# Mutating a nanobody against a dinitrogenase iron-molybdenum cofactor protein

The target was a Clostridiaceae protein annotated as dinitrogenase iron-molybdenum cofactor, possibly a single domain of it.

Target sequence: MRIAVAVTGDIISDHFGHCENYQVFELENGEIIKEENHKNPGHAPGITPPIFVAGLNVEAAIGGTVGQGAVDVMKEAGVDVILGVSGDPRTAAKDYAAGKLSTDADAIKKCGNC

Starting nanobody, numbered sequentially along the chain: QVQLVETGGGLVQTGGSLRLSCKASGRTDSIRYVGWFRQAPGKERDFVAKIFWLTGSTTYADSVKGRFTISRDNASNMVYLLMNNLKPEDTAVYYCAAPAVLLDPYGNLYLRTYWGQGTQVTVSS

Co-folded model of the target and the binder:
């Protein structure tokens, strides 16, 4: 199981698309067996954060808030988008793998250009 | 850049079984998952099952859980849908689909979902 978490300053970013890094956690039997760190490319020419995350071969993406367009792109790629999450990235990844996380519906709302 | 071909559809009686196959070719390293979708006459296309290309993780629609099994053979780029205990409401055209993250000639990343031509499954009373 591969899970991406939007990270700024070693914690889950409150803004999925404007985080410093996407950390990818690979879990087996509820334990993290591998960690990867990917610098957020930003909205550079030819790339956007949701397309970049979709290309990381992750089953889920965790963060604070993001715009609906980004959710739609990641969902089309098969990524389960979990928003309204804060705190420690590793704890969030483990909680998702245990079935303990779900999306806060208010976190998806009309943030505009999130 | 990705091509999908379904086989294995047909006519079967209620309670019967079929196995659908989806052969993927082309840029298969770019595929995120392979899914099965179905469309009955006059209805929208519905999700059935998916398997994540790299990890093999599976997800099923509630209406098929316990009856259908999705699997893959990475050596042959085949994805299978084993359909057991078929019911008349399972009658539909079944499509395999593969979302892929690709580069265009200018180096831009984009997402595109590729679809097969579909295979008919008919479950008789």

Every structure and every effect on binding described here came from computation, and none was measured in an experiment.

## 1. Ser57→Arg

Replacing the nanobody's Ser57, in CDR2, with arginine increased predicted affinity. Serine had hydrogen-bonded to the target's Glu59. Arginine formed a salt bridge with that glutamate and lay against both it and the target's Met1. A long, positively charged side chain probably suited this acidic spot better than a short hydroxyl. The candidate became the working design.

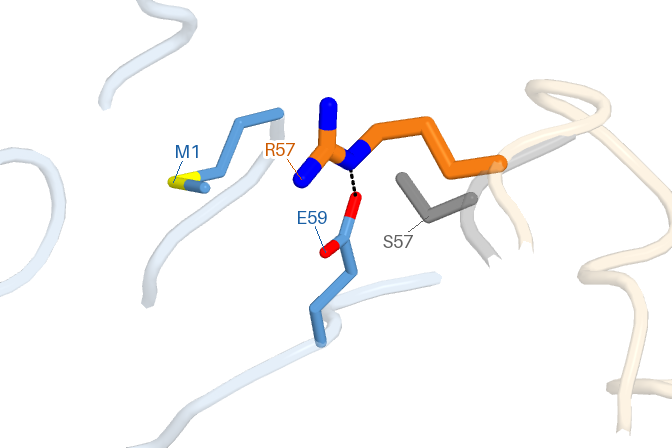
Ser57→Arg beside the target's Met1 and Glu59, with the old side chain gray, the new one orange and target residues blue. In every panel, a dashed line is a polar contact in that particular model; the text goes by what most predictions agree on, which may be fewer bonds.

## 2. Tyr33→Phe and Leu111→Asn

This candidate scored far below the working design and was dropped. Tyr33, in CDR1, had rested on the target's Ala77 and Gly78, while Leu111, in CDR3, had covered its Val73, Glu76 and Ala77. No reliable binding pose emerged. A polar amide may have suited that largely nonpolar helix surface poorly, but the loss of the tyrosine hydroxyl could also have contributed.

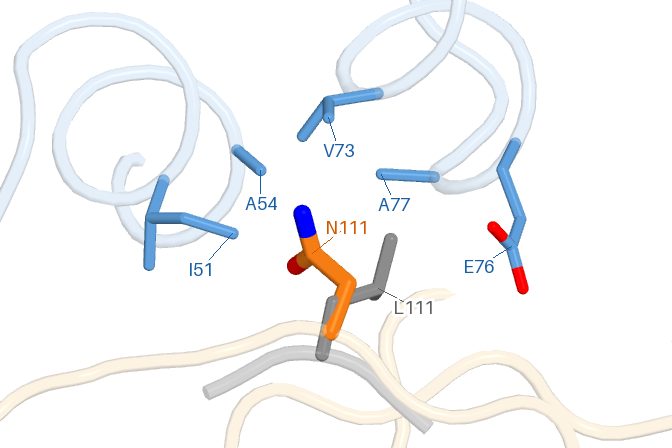
Leu111→Asn overlaid on the earlier pose, near the target's Ile51, Val73, Glu76 and Ala77.

## 3. Phe52→Arg and Leu54→Tyr

These CDR2 mutations underperformed in silico and were not kept. Phe52 had lain against the target's Glu59 and Gly78. Arginine made a salt bridge to the former and a hydrogen bond to the latter's backbone, while the nanobody's Lys50 lost its own bond to that backbone. Tyr54 touched the target's Asn57, as leucine had. The contacts did not explain the decline, but an added salt bridge was evidently no guarantee of improvement.

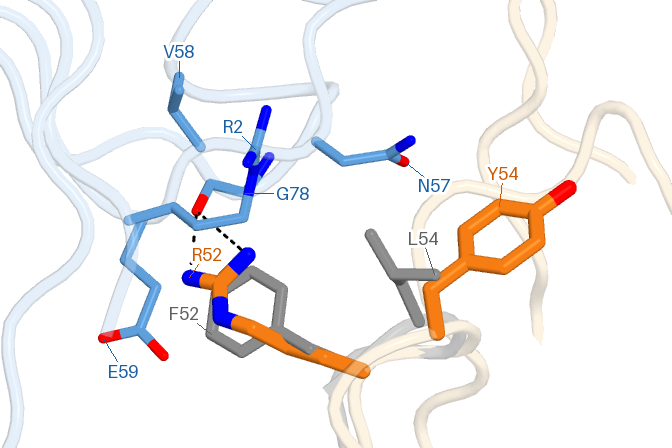
Phe52→Arg and Leu54→Tyr with the target's Arg2, Asn57, Glu59 and Gly78.

## 4. Lys50→Asn and Arg57→Phe

Predicted affinity fell sharply with this CDR2 pair, and the working design stood. Lys50 had hydrogen-bonded to the target's Gly78 backbone, and Arg57 had paired with its Glu59. The candidate could not be placed on the target with confidence. Both mutations removed a positive charge near that glutamate, a plausible cost, though their effects could not be separated here.

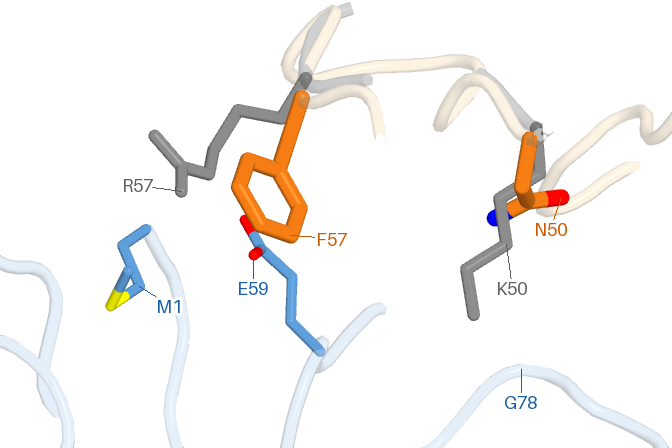
Lys50→Asn and Arg57→Phe superimposed on the earlier pose, with the target's Met1, Glu59 and Gly78.

## 5. Leu111→Ser

On its own, Leu111→Ser ranked far lower and was discarded. Leucine's packing against the target's Val73, Glu76 and Ala77 gave way to an uncertain pose. Serine is both smaller and more polar, so either lost bulk or the cost of burying a hydroxyl could have been responsible.

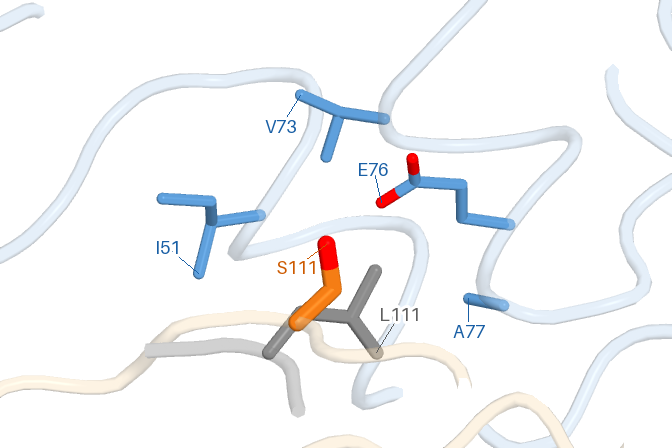
Leu111→Ser near the target's Ile51, Val73, Glu76 and Ala77.

## 6. Leu54→Ile and Leu111→Arg

This combination was predicted to weaken binding greatly and was set aside. Leu54 had touched the target's Asn57, and Leu111 its helix around Ala77, but the candidate had no dependable pose. Arginine might have been expected to pair with the target's Glu76. The result instead fitted a dislike of polar groups at position 111, although isoleucine's part remained unknown.

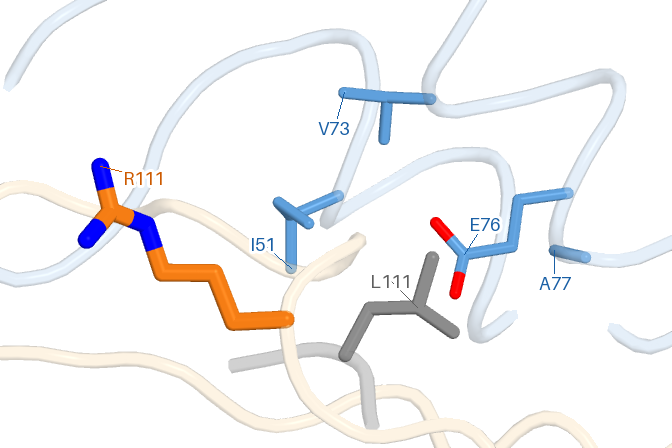
Leu111→Arg laid onto the earlier pose, alongside the target's Ile51, Val73, Glu76 and Ala77.

## 7. Lys50→Tyr

Tyrosine at position 50 scored far below lysine, which stayed. The ring only grazed the target's Gly78, whose backbone lysine had hydrogen-bonded. Elsewhere, the nanobody's Arg32 lost its bond to the target's Gly55 backbone, and Pro99 gained contact with the target's Ala77. These changes suggested that a bulky, uncharged ring disturbed the fit beyond its own position.

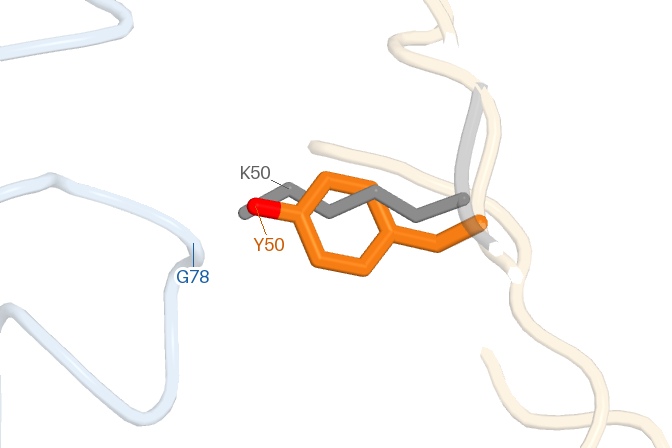
Lys50→Tyr next to the target's Gly78.

## 8. Phe52→Tyr

The Phe52→Tyr candidate outperformed the working design in silico and replaced it. Tyrosine preserved the ring's packing on the target's Glu59 and Gly78 and added a hydrogen bond to the Gly78 backbone. Lys50 lost its bond there, so that bond alone was unlikely to explain the preference for lysine. Arg52 had made the same exchange in candidate 3, which hinted that retaining an aromatic ring mattered, though that candidate also carried another mutation.

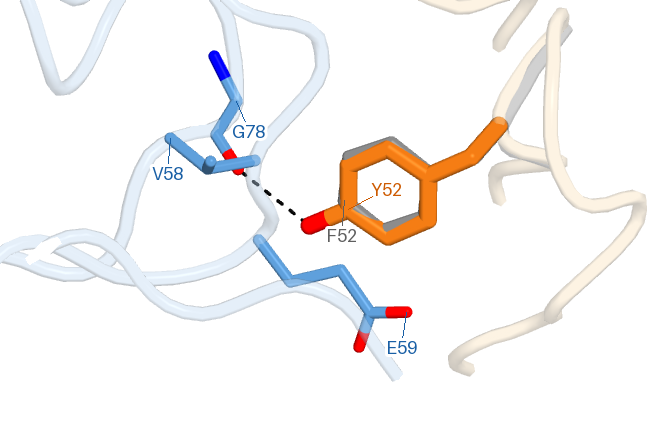
Phe52→Tyr with the target's Val58, Glu59 and Gly78.

## 9. Arg32→Asn and Leu111→Ala

Together, these mutations ranked higher, and both entered the working design. In CDR1, Arg32 had hydrogen-bonded to the target's Asn57 and Gly55 backbone; asparagine instead bonded to the backbones of its Val58 and Ala77. Ala111 still touched the target's Glu76 and Ala77 but no longer reached Val73.

The surrounding contacts changed too. Leu54 gained the target's Arg2, and Pro99 gained its Ala77 and Gly78. Tyr33 lost the target's Ala77, and Tyr52 lost both its packing and its hydrogen bond at Gly78. Shorter side chains may have let the nanobody settle differently, though neither mutation could be credited alone. Alanine's acceptance suggested that polarity, more than size, had been serine's problem at position 111.

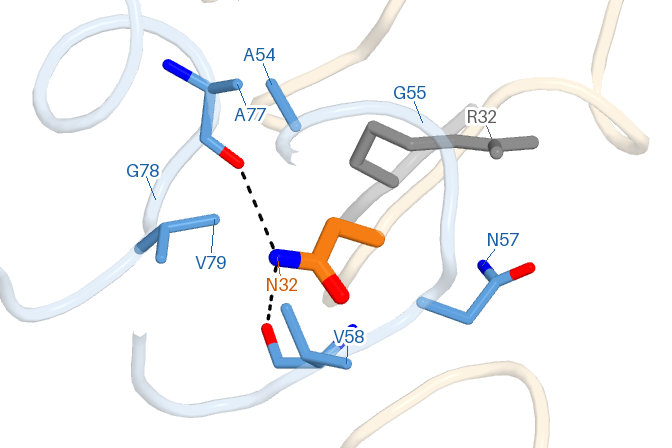
Arg32→Asn among the target's Gly55, Asn57, Val58 and Ala77.

## 10. Asn32→Val

Valine at position 32 caused a large decrease in predicted affinity, so asparagine was retained. No trustworthy pose remained. Valine's side chain cannot reproduce the hydrogen bonds to the target's Val58 and Ala77 backbones. Since arginine had also formed hydrogen bonds from here, the position appeared to need a polar group.

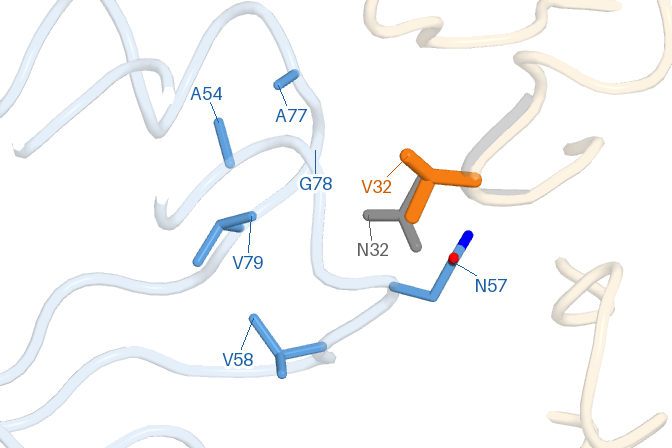
Asn32→Val overlaid on the earlier pose, near the target's Asn57, Val58 and Ala77.

## 11. Leu109→Asn and Ala111→Asn

This CDR3 pair ranked far lower and was rejected. Leu109 had nestled against the target's Ile47 and Ile51 and made a backbone-to-backbone hydrogen bond with its Gly46. Ala111 had met the target's Glu76 and Ala77. The candidate's placement was unresolved. Amides probably made poor substitutes at these nonpolar contacts, although neither mutation was isolated.

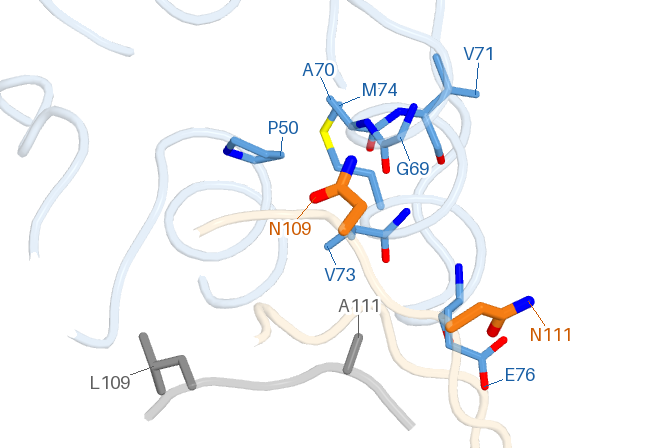
Leu109→Asn and Ala111→Asn superimposed on the earlier pose, with the target's Pro50, Val73, Met74 and Glu76.

## 12. Ala100→Tyr and Thr113→Ala

These CDR3 mutations heavily underperformed in silico and went no further. Ala100 had only brushed the target's Ala77, whereas Thr113 had hydrogen-bonded to its Glu76 through side chain and backbone. Neither replacement held a consistent target contact, and the pose moved.

Pro99 left the target's Ala77 and Gly78, and Val101 left its Gly55. Meanwhile, Ile31 bonded to the target's Asn57, and Tyr33 engaged its Glu76 backbone and Ala77. Losing threonine's hydroxyl, adding tyrosine's bulk, or both could have displaced the loop.

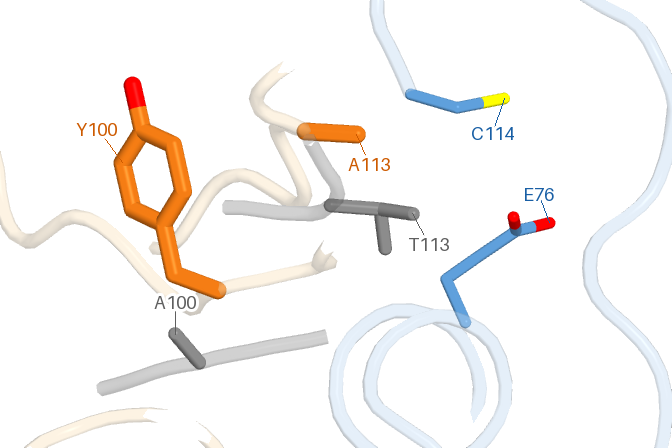
Ala100→Tyr and Thr113→Ala with the target's Glu76 and Cys114.

## 13. Arg57→Phe

Tested alone, Arg57→Phe was predicted to weaken binding substantially and was not adopted. Phenylalanine still lay against the target's Met1, but the packing and salt bridge with its Glu59 disappeared. The glutamate therefore seemed the more important partner, and this mutation may have contributed to the result for candidate 4.

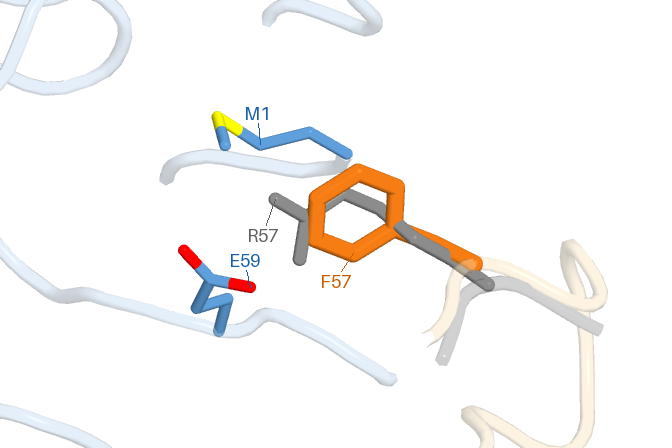
Arg57→Phe beside the target's Met1 and Glu59.

## 14. Pro99→Val

The Pro99→Val candidate scored far below the working design, which kept its proline. This CDR3 residue had sat against the target's Ala77 and Gly78; with valine, no convincing pose was found. Both residues are nonpolar and similar in size, so proline's ring shape or its restraint of the backbone was probably what counted.

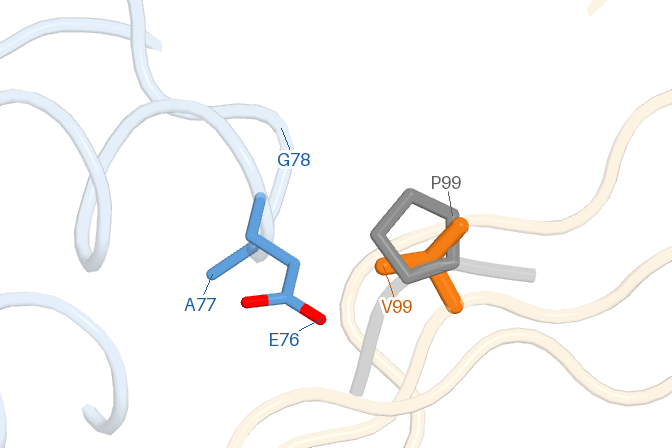
Pro99→Val near the target's Glu76, Ala77 and Gly78.

## 15. Tyr33→Leu

Predicted affinity decreased with Tyr33→Leu, and tyrosine remained. Leucine still touched the target's Gly78, but neighboring Asn32 lost its hydrogen bond to the target's Val58 backbone. Tyrosine may thus have helped position CDR1 as well as making a contact of its own.

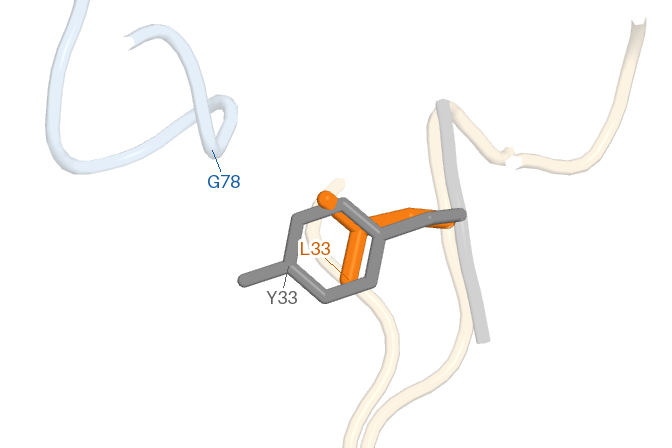
Tyr33→Leu next to the target's Gly78.

## 16. Arg57→Leu

Leucine at position 57 ranked far lower than arginine, leaving the working design unchanged. Like phenylalanine, it touched the target's Met1 and lost Glu59. Across the residues tried here, the pattern suggested that engaging the glutamate mattered, with a salt bridge preferred to serine's hydrogen bond.

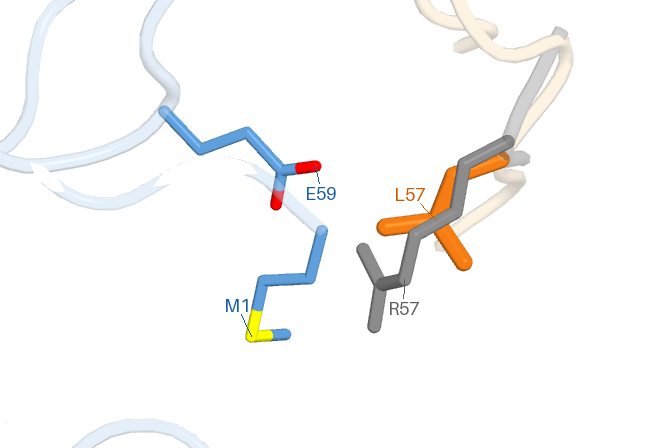
Arg57→Leu with the target's Met1 and Glu59.

## What the predictions favor

Candidate 9 was the best overall, carrying Arg32→Asn, Phe52→Tyr, Ser57→Arg and Leu111→Ala. It ranked far higher than the starting nanobody, and its interface was predicted with confidence.

Final sequence: QVQLVETGGGLVQTGGSLRLSCKASGRTDSINYVGWFRQAPGKERDFVAKIYWLTGRTTYADSVKGRFTISRDNASNMVYLLMNNLKPEDTAVYYCAAPAVLLDPYGNLYARTYWGQGTQVTVSS

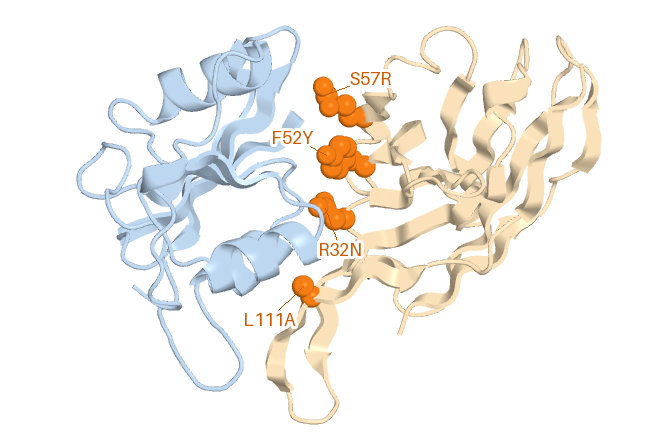
The whole final complex, with the target pale blue, the nanobody pale orange and side chains that differ from the start as orange spheres.

In CDR2, the predictions favored arginine at 57 to pair with the target's Glu59, tyrosine at 52 to pack against it, and lysine over tyrosine at 50. In CDR1, they favored a hydrogen-bonding residue at 32, ideally asparagine alongside Ala111, and tyrosine over leucine at 33.

In CDR3, they favored proline at 99 against the target's Ala77 and Gly78, and a nonpolar residue at 111 against its helix. Leu109 on the target's Ile47 and Ile51, and Thr113 bonded to its Glu76, also looked worth preserving, though each was changed only in a pair. The substitutions to avoid were hydrophobic residues at 32 or 57, polar or charged ones at 111, and replacements that sacrificed the proline ring at 99.